An isoleucine, set beside a proline in a loop next to a charged helix, marks the binding site on the homing endonuclease associated repeat-containing protein from Phenylobacterium. The binder is a nanobody (VHH), and numbering is sequential along each chain shown. All structures and binding effects here are computed, and only experiments could confirm them.

Target sequence, possibly one domain of the protein: MTDRPRHRTATDDELLEDLRRLLDEHGKLTMSLIEASPITRSPNTYVRRFGSLTAAYARIGYKMSERQCAAAARFRRPQRNG

Starting nanobody: QVQLQESGGGLVQAGGSLRLSCAASGTILSIYPVGWYRQAPGKERELVAGITTSGGANYADSVKSRFTISRDNAKNTVYLQMNSLKPEDTAVYYCAALRVAGGINVYWGQGTQVTVSS

Here is the predicted structure of the unmutated complex.
Amino acid sequence: MTDRPRHRTATDDELLEDLRRLLDEHGKLTMSLIEASPITRSPNTYVRRFGSLTAAYARIGYKMSERQCAAAARFRRPQRNG
Amino acid sequence: QVQLQESGGGLVQAGGSLRLSCAASGTILSIYPVGWYRQAPGKERELVAGITTSGGANYADSVKSRFTISRDNAKNTVYLQMNSLKPEDTAVYYCAALRVAGGINVYWGQGTQVTVSS
């Protein structure tokens, strides 16, 4: 008996709107941020309703890999004078 | 440092109203998302209401339309207006502020008891 009790159910749209607001506040999403947030349900709620956090992210247009890829890609710059 | 202090709890008859306050010191509370949580005896703590820095609000289904979260920036305070209270609302209510600065920190108040008699 370890999961947070559920109240009568938030709709998928309400859950996604909460997640979008969290994204707007912080510019990115992580499991730890969602768990700590007073403006979303728990990560387990999103996994249960949408199949995964990644699926929930897709519903709101958040692409974690874009931000990761952008950070990684900025490394390659031509050298000058050697 | 963020310091949070709740007030406004107490005993009230079913159908009554209370207004909880969460006052902050050591920072400007309006730059953080803030939530009200509650914990009844023998139950897990649950999110009741949250408010974004821009004032957008969200609510647990069990309190929707009866509770209203709001900010007063001039008083550095977040409120929970609780109307049409039911015995099921009996709990310790906590406010919490989410700070993301080099890591995730949640600052909790001490809690205020709300007891709703039938």
């Amino acid at each position: 008996m370890t999961d947070r009790p559920r109240h009568r159910t938030a709709t998928d749209d309400e859950l996604l709107e909460d997640l979008r607001r969290l994204l707007d506040e912080h510019g990115k999403l992580t499991m730890s941020l969602i768990e700590a947030s007073p403006i979303t349900r728990s990560p387990n709620t999103y996994v249960r309703r949408f199949g995964s956090l990644t699926a929930a992210y897709a519903r709101i247009g958040y692409k974690m890999s874009e931000r990761q890829c952008a950070a990684a890609a900025r490394f390659r710059r031509p050298q000058r004078n050697g | 440092q963020v310091q949070l202090q709740e007030s406004g709890g107490g005993l009230v008859q079913a159908g009554g109203s209370l207004r909880l306050s969460c006052a902050a010191s050591g920072t400007i509370l309006s730059i953080y998302p803030v939530g009200w949580y509650r914990q009844a005896p023998g139950k897990e703590r649950e999110l009741v209401a949250g408010i974004t820095t821009s004032g957008g609000a969200n609510y647990a289904d069990s309190v929707k339309s009866r509770f209203t979260i709001s900010r007063d920036n001039a008083k550095n305070t977040v409120y929970l207006q609780m109307n049409s209270l039911k015995p099921e609302d009996t709990a310790v209510y906590y406010c919490a502020a989410l700070r993301v600065a080099g890591g995730i920190n949640v600052y909790w108040g001490q809690g205020t008891q709300v007891t709703v008699s039938s």

The target's I39 and P38 initially meet binder residues P33, Y37, L47, T52, N58 and L98, while binder T53 hydrogen-bonds to target E25. Substitutions are always in the binder. Each variant is compared with the parent sequence, the best design so far, which changes only when a variant improves on it.

The first variant combines A57Q, L98D and I104V. A57 has no stable contact, but in CDR3, L98 lies against target L33, S37 and P38, and I104 against target S32 and L33. The modelled interface deteriorates, and no reliable binding pose emerges. A carboxylate may suit this largely nonpolar patch poorly, although its effect is not isolated.

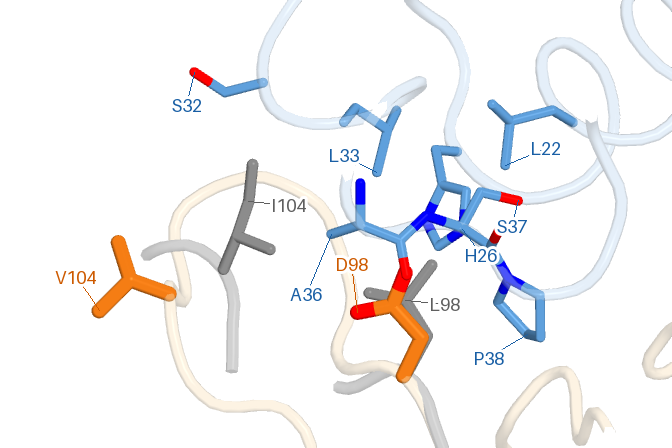
L98D and I104V are overlaid on the parent pose, with old side chains gray, new ones orange and target residues, including L33 and P38, blue. The close-ups each come from a single predicted structure, whose polar contacts are dashed; the text counts only contacts that most of the models share.

P33N, S54R and G55S alter a CDR1 proline resting on target P38 and I39, a CDR2 serine grazing target E25, and a glycine with no steady partner. Together they make the modelled interface deteriorate. The binder cannot be placed reliably, which leaves the cause open.

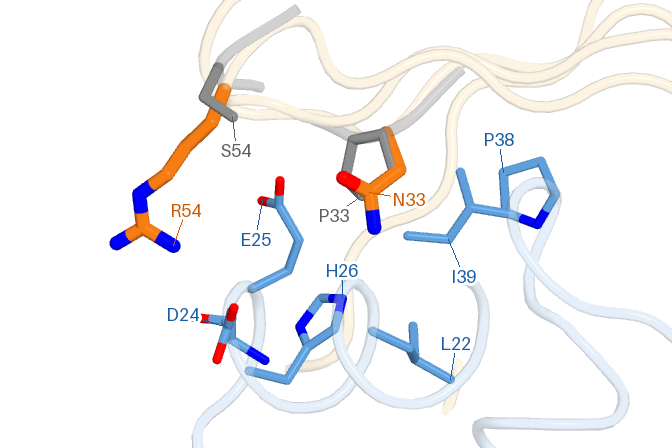
P33N and S54R are overlaid on the parent pose near target E25, P38 and I39.

P33D replaces the same proline, alongside G56Y in CDR2 and G102N in CDR3. G56 only brushes target R21, and G102 has no stable contact. The modelled interface improves, and all three substitutions are carried forward. Y56 hydrogen-bonds to target D18 and packs against D18, R21 and I39. D33 hydrogen-bonds to target H26, though it sits near the like-charged E25, and N102 remains unengaged. Binder T52 and S54 gain hydrogen bonds to target E25, and N58 to the target I39 backbone, while T53 loses its backbone bond. The tyrosine plausibly fills space that glycine leaves empty, but this variant cannot apportion credit.

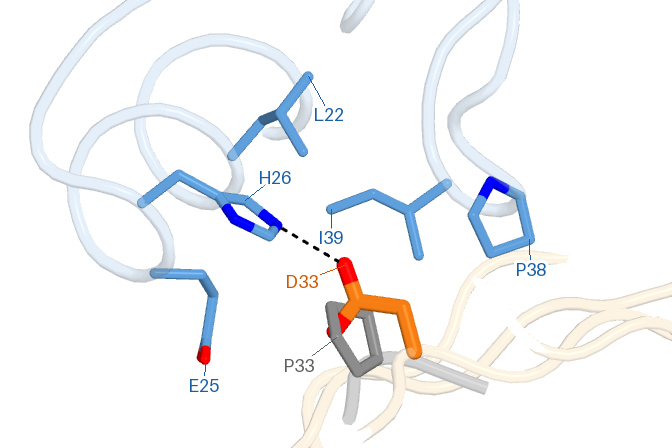
P33D is shown with target E25, H26 and P38.

Y56G alone removes the ring that meets target D18, R21 and I39. The modelled interface deteriorates sharply and no dependable pose remains, suggesting that the parent sequence relies on this side chain.

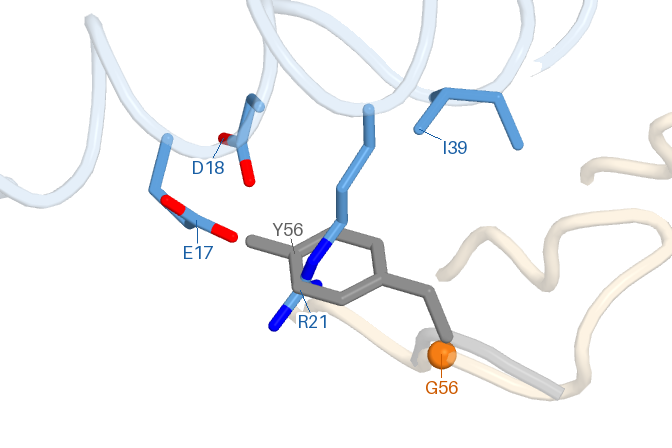
Y56G is shown with target D18, R21 and I39.

Y56L offers the same target residues an aliphatic side chain. Deterioration of the modelled interface is large, and the pose is uncertain. Hydrophobicity alone appears insufficient, as leucine lacks tyrosine's reach, flat ring and hydroxyl.

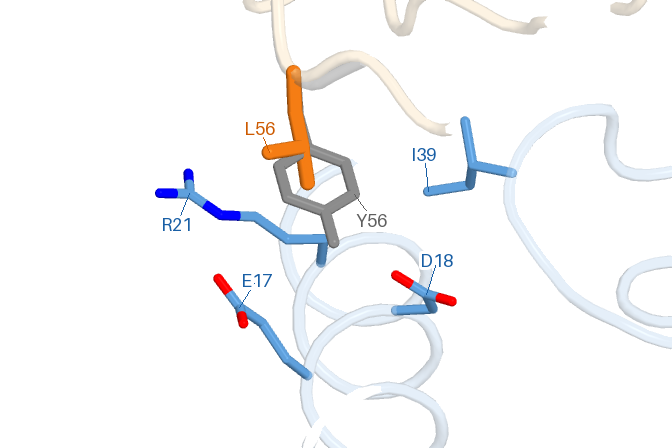
Y56L is overlaid on the parent pose near target D18, R21 and I39.

T52N, Y56N and V100N replace that tyrosine together with T52, which contacts target E25 and I39, and V100, which rests on target H26. The modelled interface deteriorates greatly, without a credible pose. Losing Y56 could suffice, so the other substitutions cannot be judged.

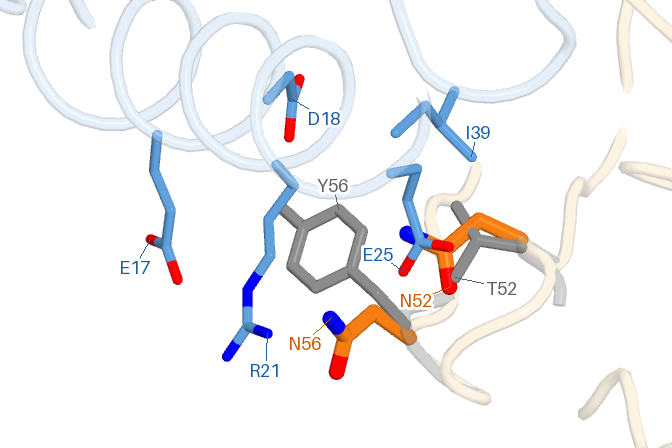
Y56N and T52N are overlaid on the parent pose near target D18, E25 and I39.

T52S removes a methyl group from the CDR2 threonine that hydrogen-bonds to target E25 and packs against E25 and I39. The modelled interface improves, and S52 enters the parent sequence. Serine keeps the I39 contact, but neither it nor binder S54 now bonds to E25. The contacts do not explain the gain, though a smaller residue may let the loop settle more comfortably.

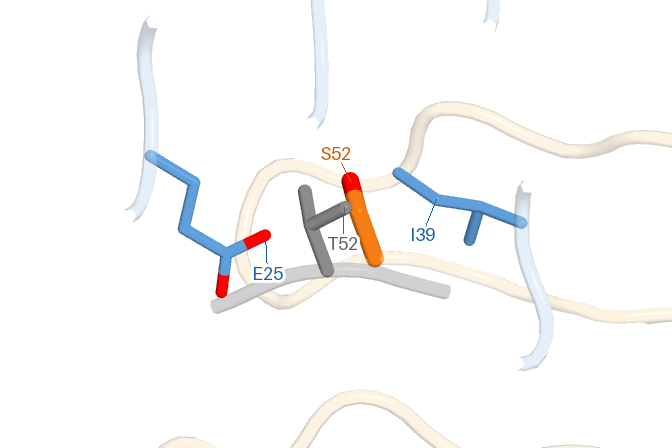
T52S is shown with target E25 and I39.

V100Y enlarges the CDR3 residue lying against target H26. Here the modelled interface deteriorates. Y100 also reaches target L33, while binder I104 shifts from that leucine to target A36, and hydrogen bonding to target E25 passes from binder T53 to S52 and S54. The ring may be displacing useful contacts as it adds its own.

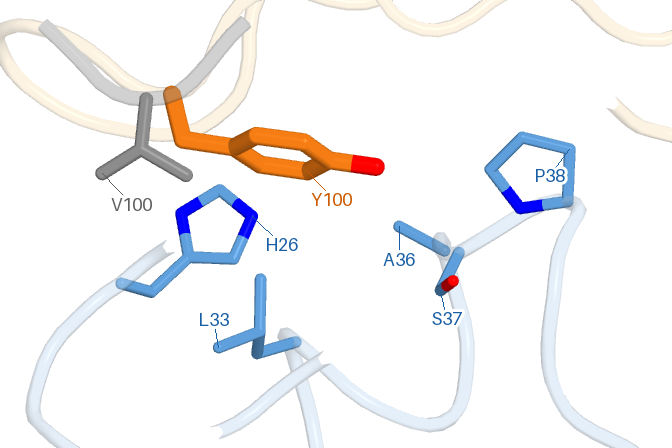
V100Y is shown with target H26, L33 and A36.

D33P, S52T and Y56G restore starting residues. In the parent sequence, D33 touches target H26 and P38, S52 touches target I39, and Y56 spans target E17, D18, R21 and I39. The modelled interface deteriorates steeply and the binder has no trustworthy placement, consistent with the single substitutions at positions 52 and 56.

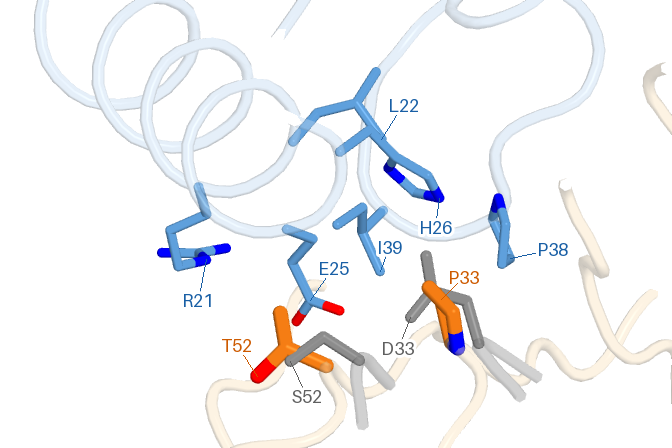
D33P and S52T are shown with target E25, H26, P38 and I39.

I51Y and S52N enlarge adjacent CDR2 residues, the first skimming target I39 and the second packed against it. A large deterioration of the modelled interface follows, with no reliable pose. Crowding near I39 is possible, but either substitution could be responsible.

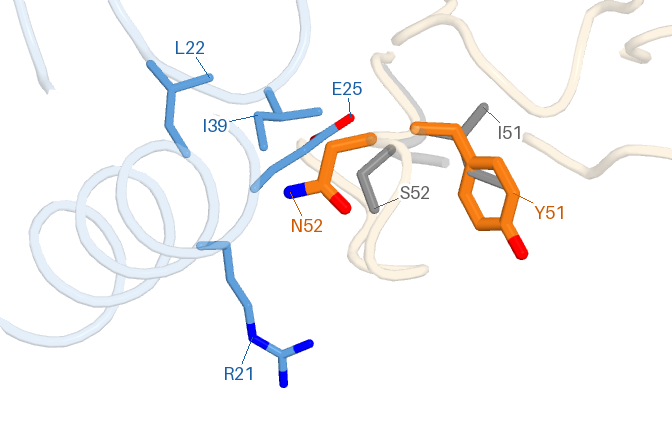
I51Y and S52N are overlaid on the parent pose near target E25 and I39.

G55S and L98M change a glycine without stable contacts and the CDR3 leucine now lying on target A36 and P38. The modelled interface improves, and both are retained. S55 stays unengaged, whereas M98 covers target L33, A36, S37 and P38. Methionine's longer, flexible chain probably follows this surface better, although neither substitution is tested alone.

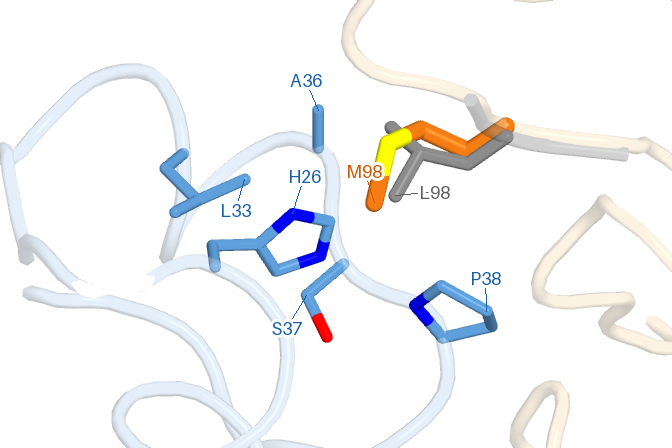
L98M is shown with target L33, A36, S37 and P38.

D33S and Y56S shorten the aspartate on target P38 and the tyrosine stretching from target E17 to I39. The modelled interface deteriorates severely. S33 still meets P38, but S56 reaches only target R21. Despite some new contacts elsewhere, binder S52 leaves target I39, and N58 loses its hydrogen bonds to target D18 and I39. The tyrosine may therefore help position its CDR2 neighbours.

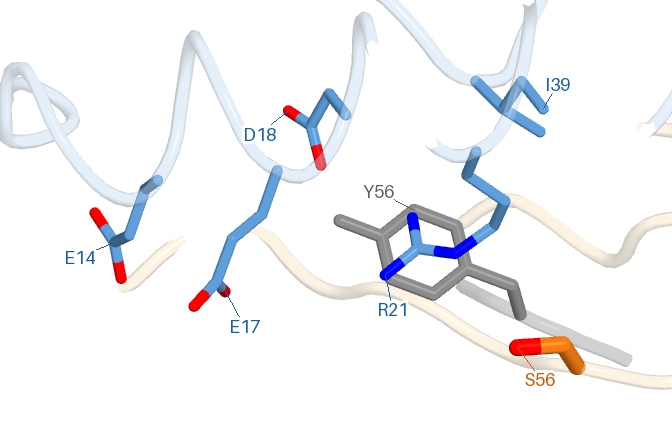
Y56S is shown with target D18, R21 and I39.

In CDR1, D33N neutralizes the aspartate that touches target P38 near E25, while G35S enlarges a residue at the fringe of P38. The modelled interface deteriorates greatly, and the pose is unresolved. Any relief of charge repulsion seems outweighed, perhaps because position 35 has little room.

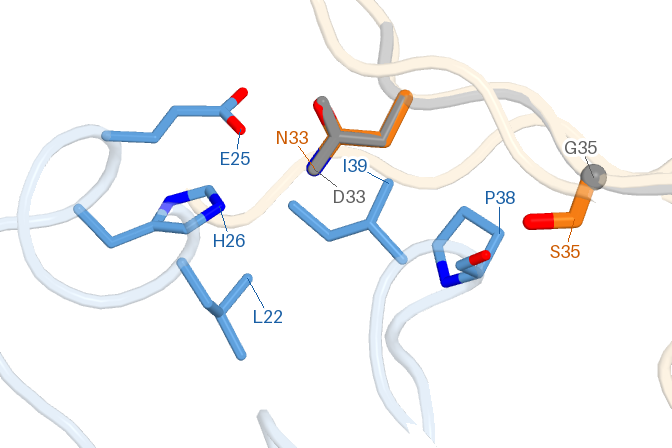
D33N and G35S are overlaid on the parent pose near target E25 and P38.

V34A, N58Y and V106N come together. V34 and V106 only graze target P38 and A36, respectively, whereas N58 hydrogen-bonds to target D18 and the I39 backbone. The result is a sharp deterioration of the modelled interface, with no dependable pose. Loss of the compact polar group at position 58 is a plausible but unproven cause.

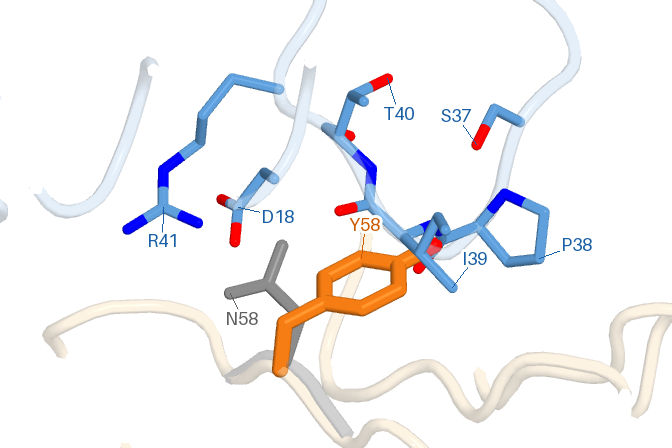
N58Y is overlaid on the parent pose near target D18 and I39.

I31L, S54R and N58S alter the same asparagine and two residues without steady partners. The modelled interface is essentially unchanged, and the parent sequence stands. L31 remains unengaged and R54 merely brushes target D24. S58 keeps the hydrogen bonds to target D18 and I39, which may explain the tolerance.

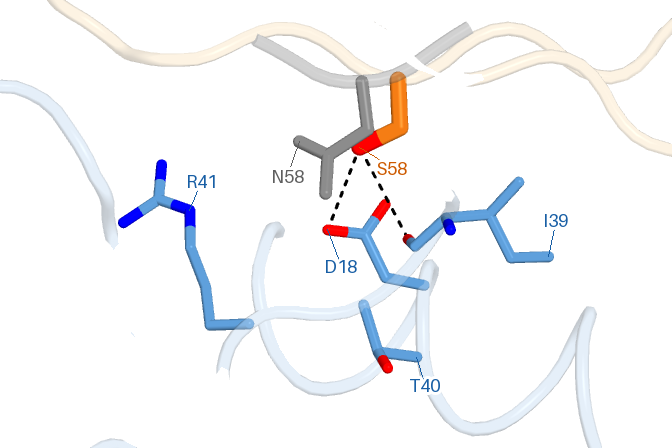
N58S is shown with target D18, I39 and R41.

D33P, Y56G and M98L revert the aspartate on target P38, the tyrosine over target D18 and I39, and the methionine between target L33 and P38. The modelled interface deteriorates heavily. P33 meets target P38 and I39, but G56 scarcely reaches target R21, and L98 covers only target S37 and P38. Binder N58 again loses its bonds to D18 and I39, fitting a supporting role for the tyrosine.

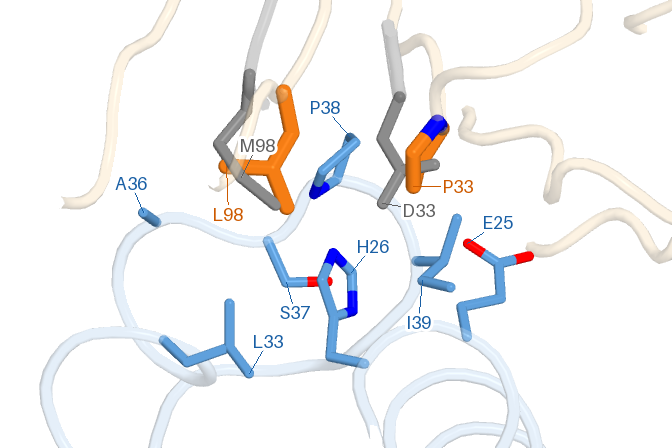
M98L and D33P are shown with target L33, A36, P38 and I39.

I28D, Y32H and N58S change two unengaged CDR1 residues and the asparagine bonded to target D18 and I39. The modelled interface holds about level, and the variant is not adopted. D28 and H32 find no stable partners. S58 keeps its packing and backbone bond with I39 but not the bond to D18, which thus appears more dispensable.

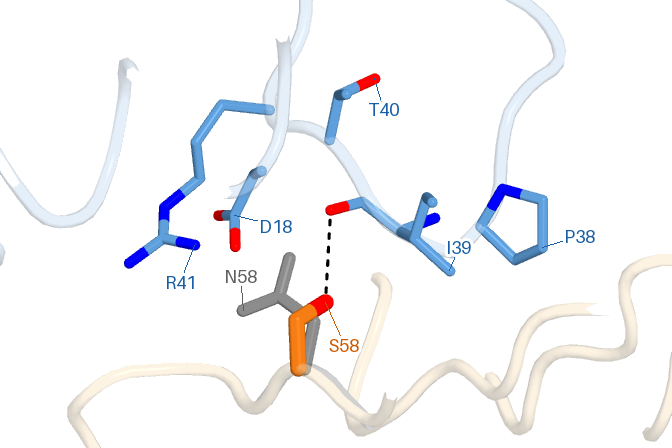
N58S is shown with target D18, P38 and I39.

Y56R puts a positive charge in place of the ring on target E17, D18, R21 and I39. The modelled interface deteriorates sharply. R56 forms a salt bridge with D18, but sits against the like-charged R21 and loses E17 and I39, while binder N58 loses its bond to D18. The salt bridge apparently cannot offset the repulsion and lost packing.

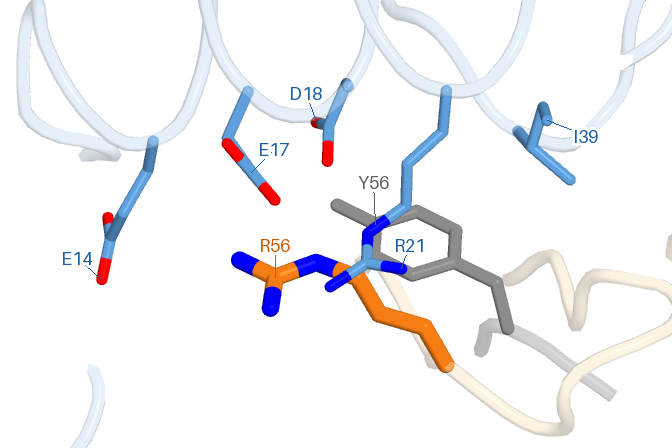
Y56R is shown with target E17, D18, R21 and I39.

The best design overall carries P33D, T52S, G55S, G56Y, L98M and G102N. Its modelled interface improves greatly on the starting one and is predicted with moderate confidence.

Final nanobody: QVQLQESGGGLVQAGGSLRLSCAASGTILSIYDVGWYRQAPGKERELVAGISTSSYANYADSVKSRFTISRDNAKNTVYLQMNSLKPEDTAVYYCAAMRVANGINVYWGQGTQVTVSS

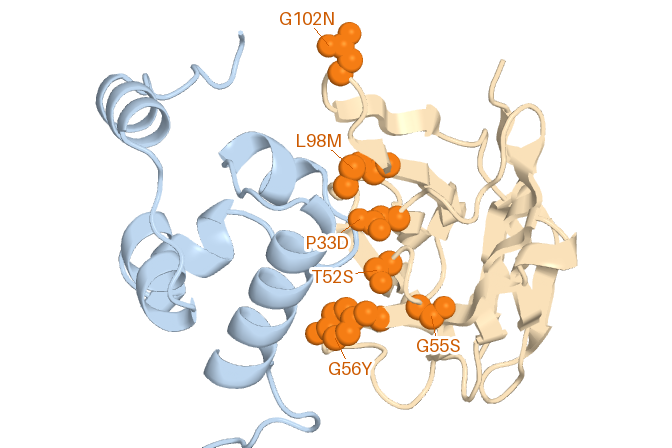
The final complex shows the target in pale blue, the binder in pale orange and side chains differing from the start as orange spheres.

The predictions favor a binder that surrounds target P38 and I39 and extends onto the neighbouring helix. The clearest preference is tyrosine at binder position 56, combining broad packing with a hydrogen bond to target D18. They also favor a small serine at 52 against I39, asparagine or serine at 58 to bond with its backbone, and probably methionine at 98 across target L33 to P38. Aspartate at 33 accompanies the best designs, although its own contribution is unresolved.

Around this core, binder T53 hydrogen-bonds to target E25, V100 rests on target H26, and I104 on target S32 and L33. In the framework, L47 meets target P38, while D61 and K64 form salt bridges with target R41 and E14, respectively. Binder positions 28, 31, 32 and 54 appear tolerant. The predictions disfavor small, aliphatic or positively charged replacements for Y56, as well as tyrosine at 100. Combined substitutions argue, less certainly, against negative charge at 98 and added bulk at 35, 51, 52 or 58.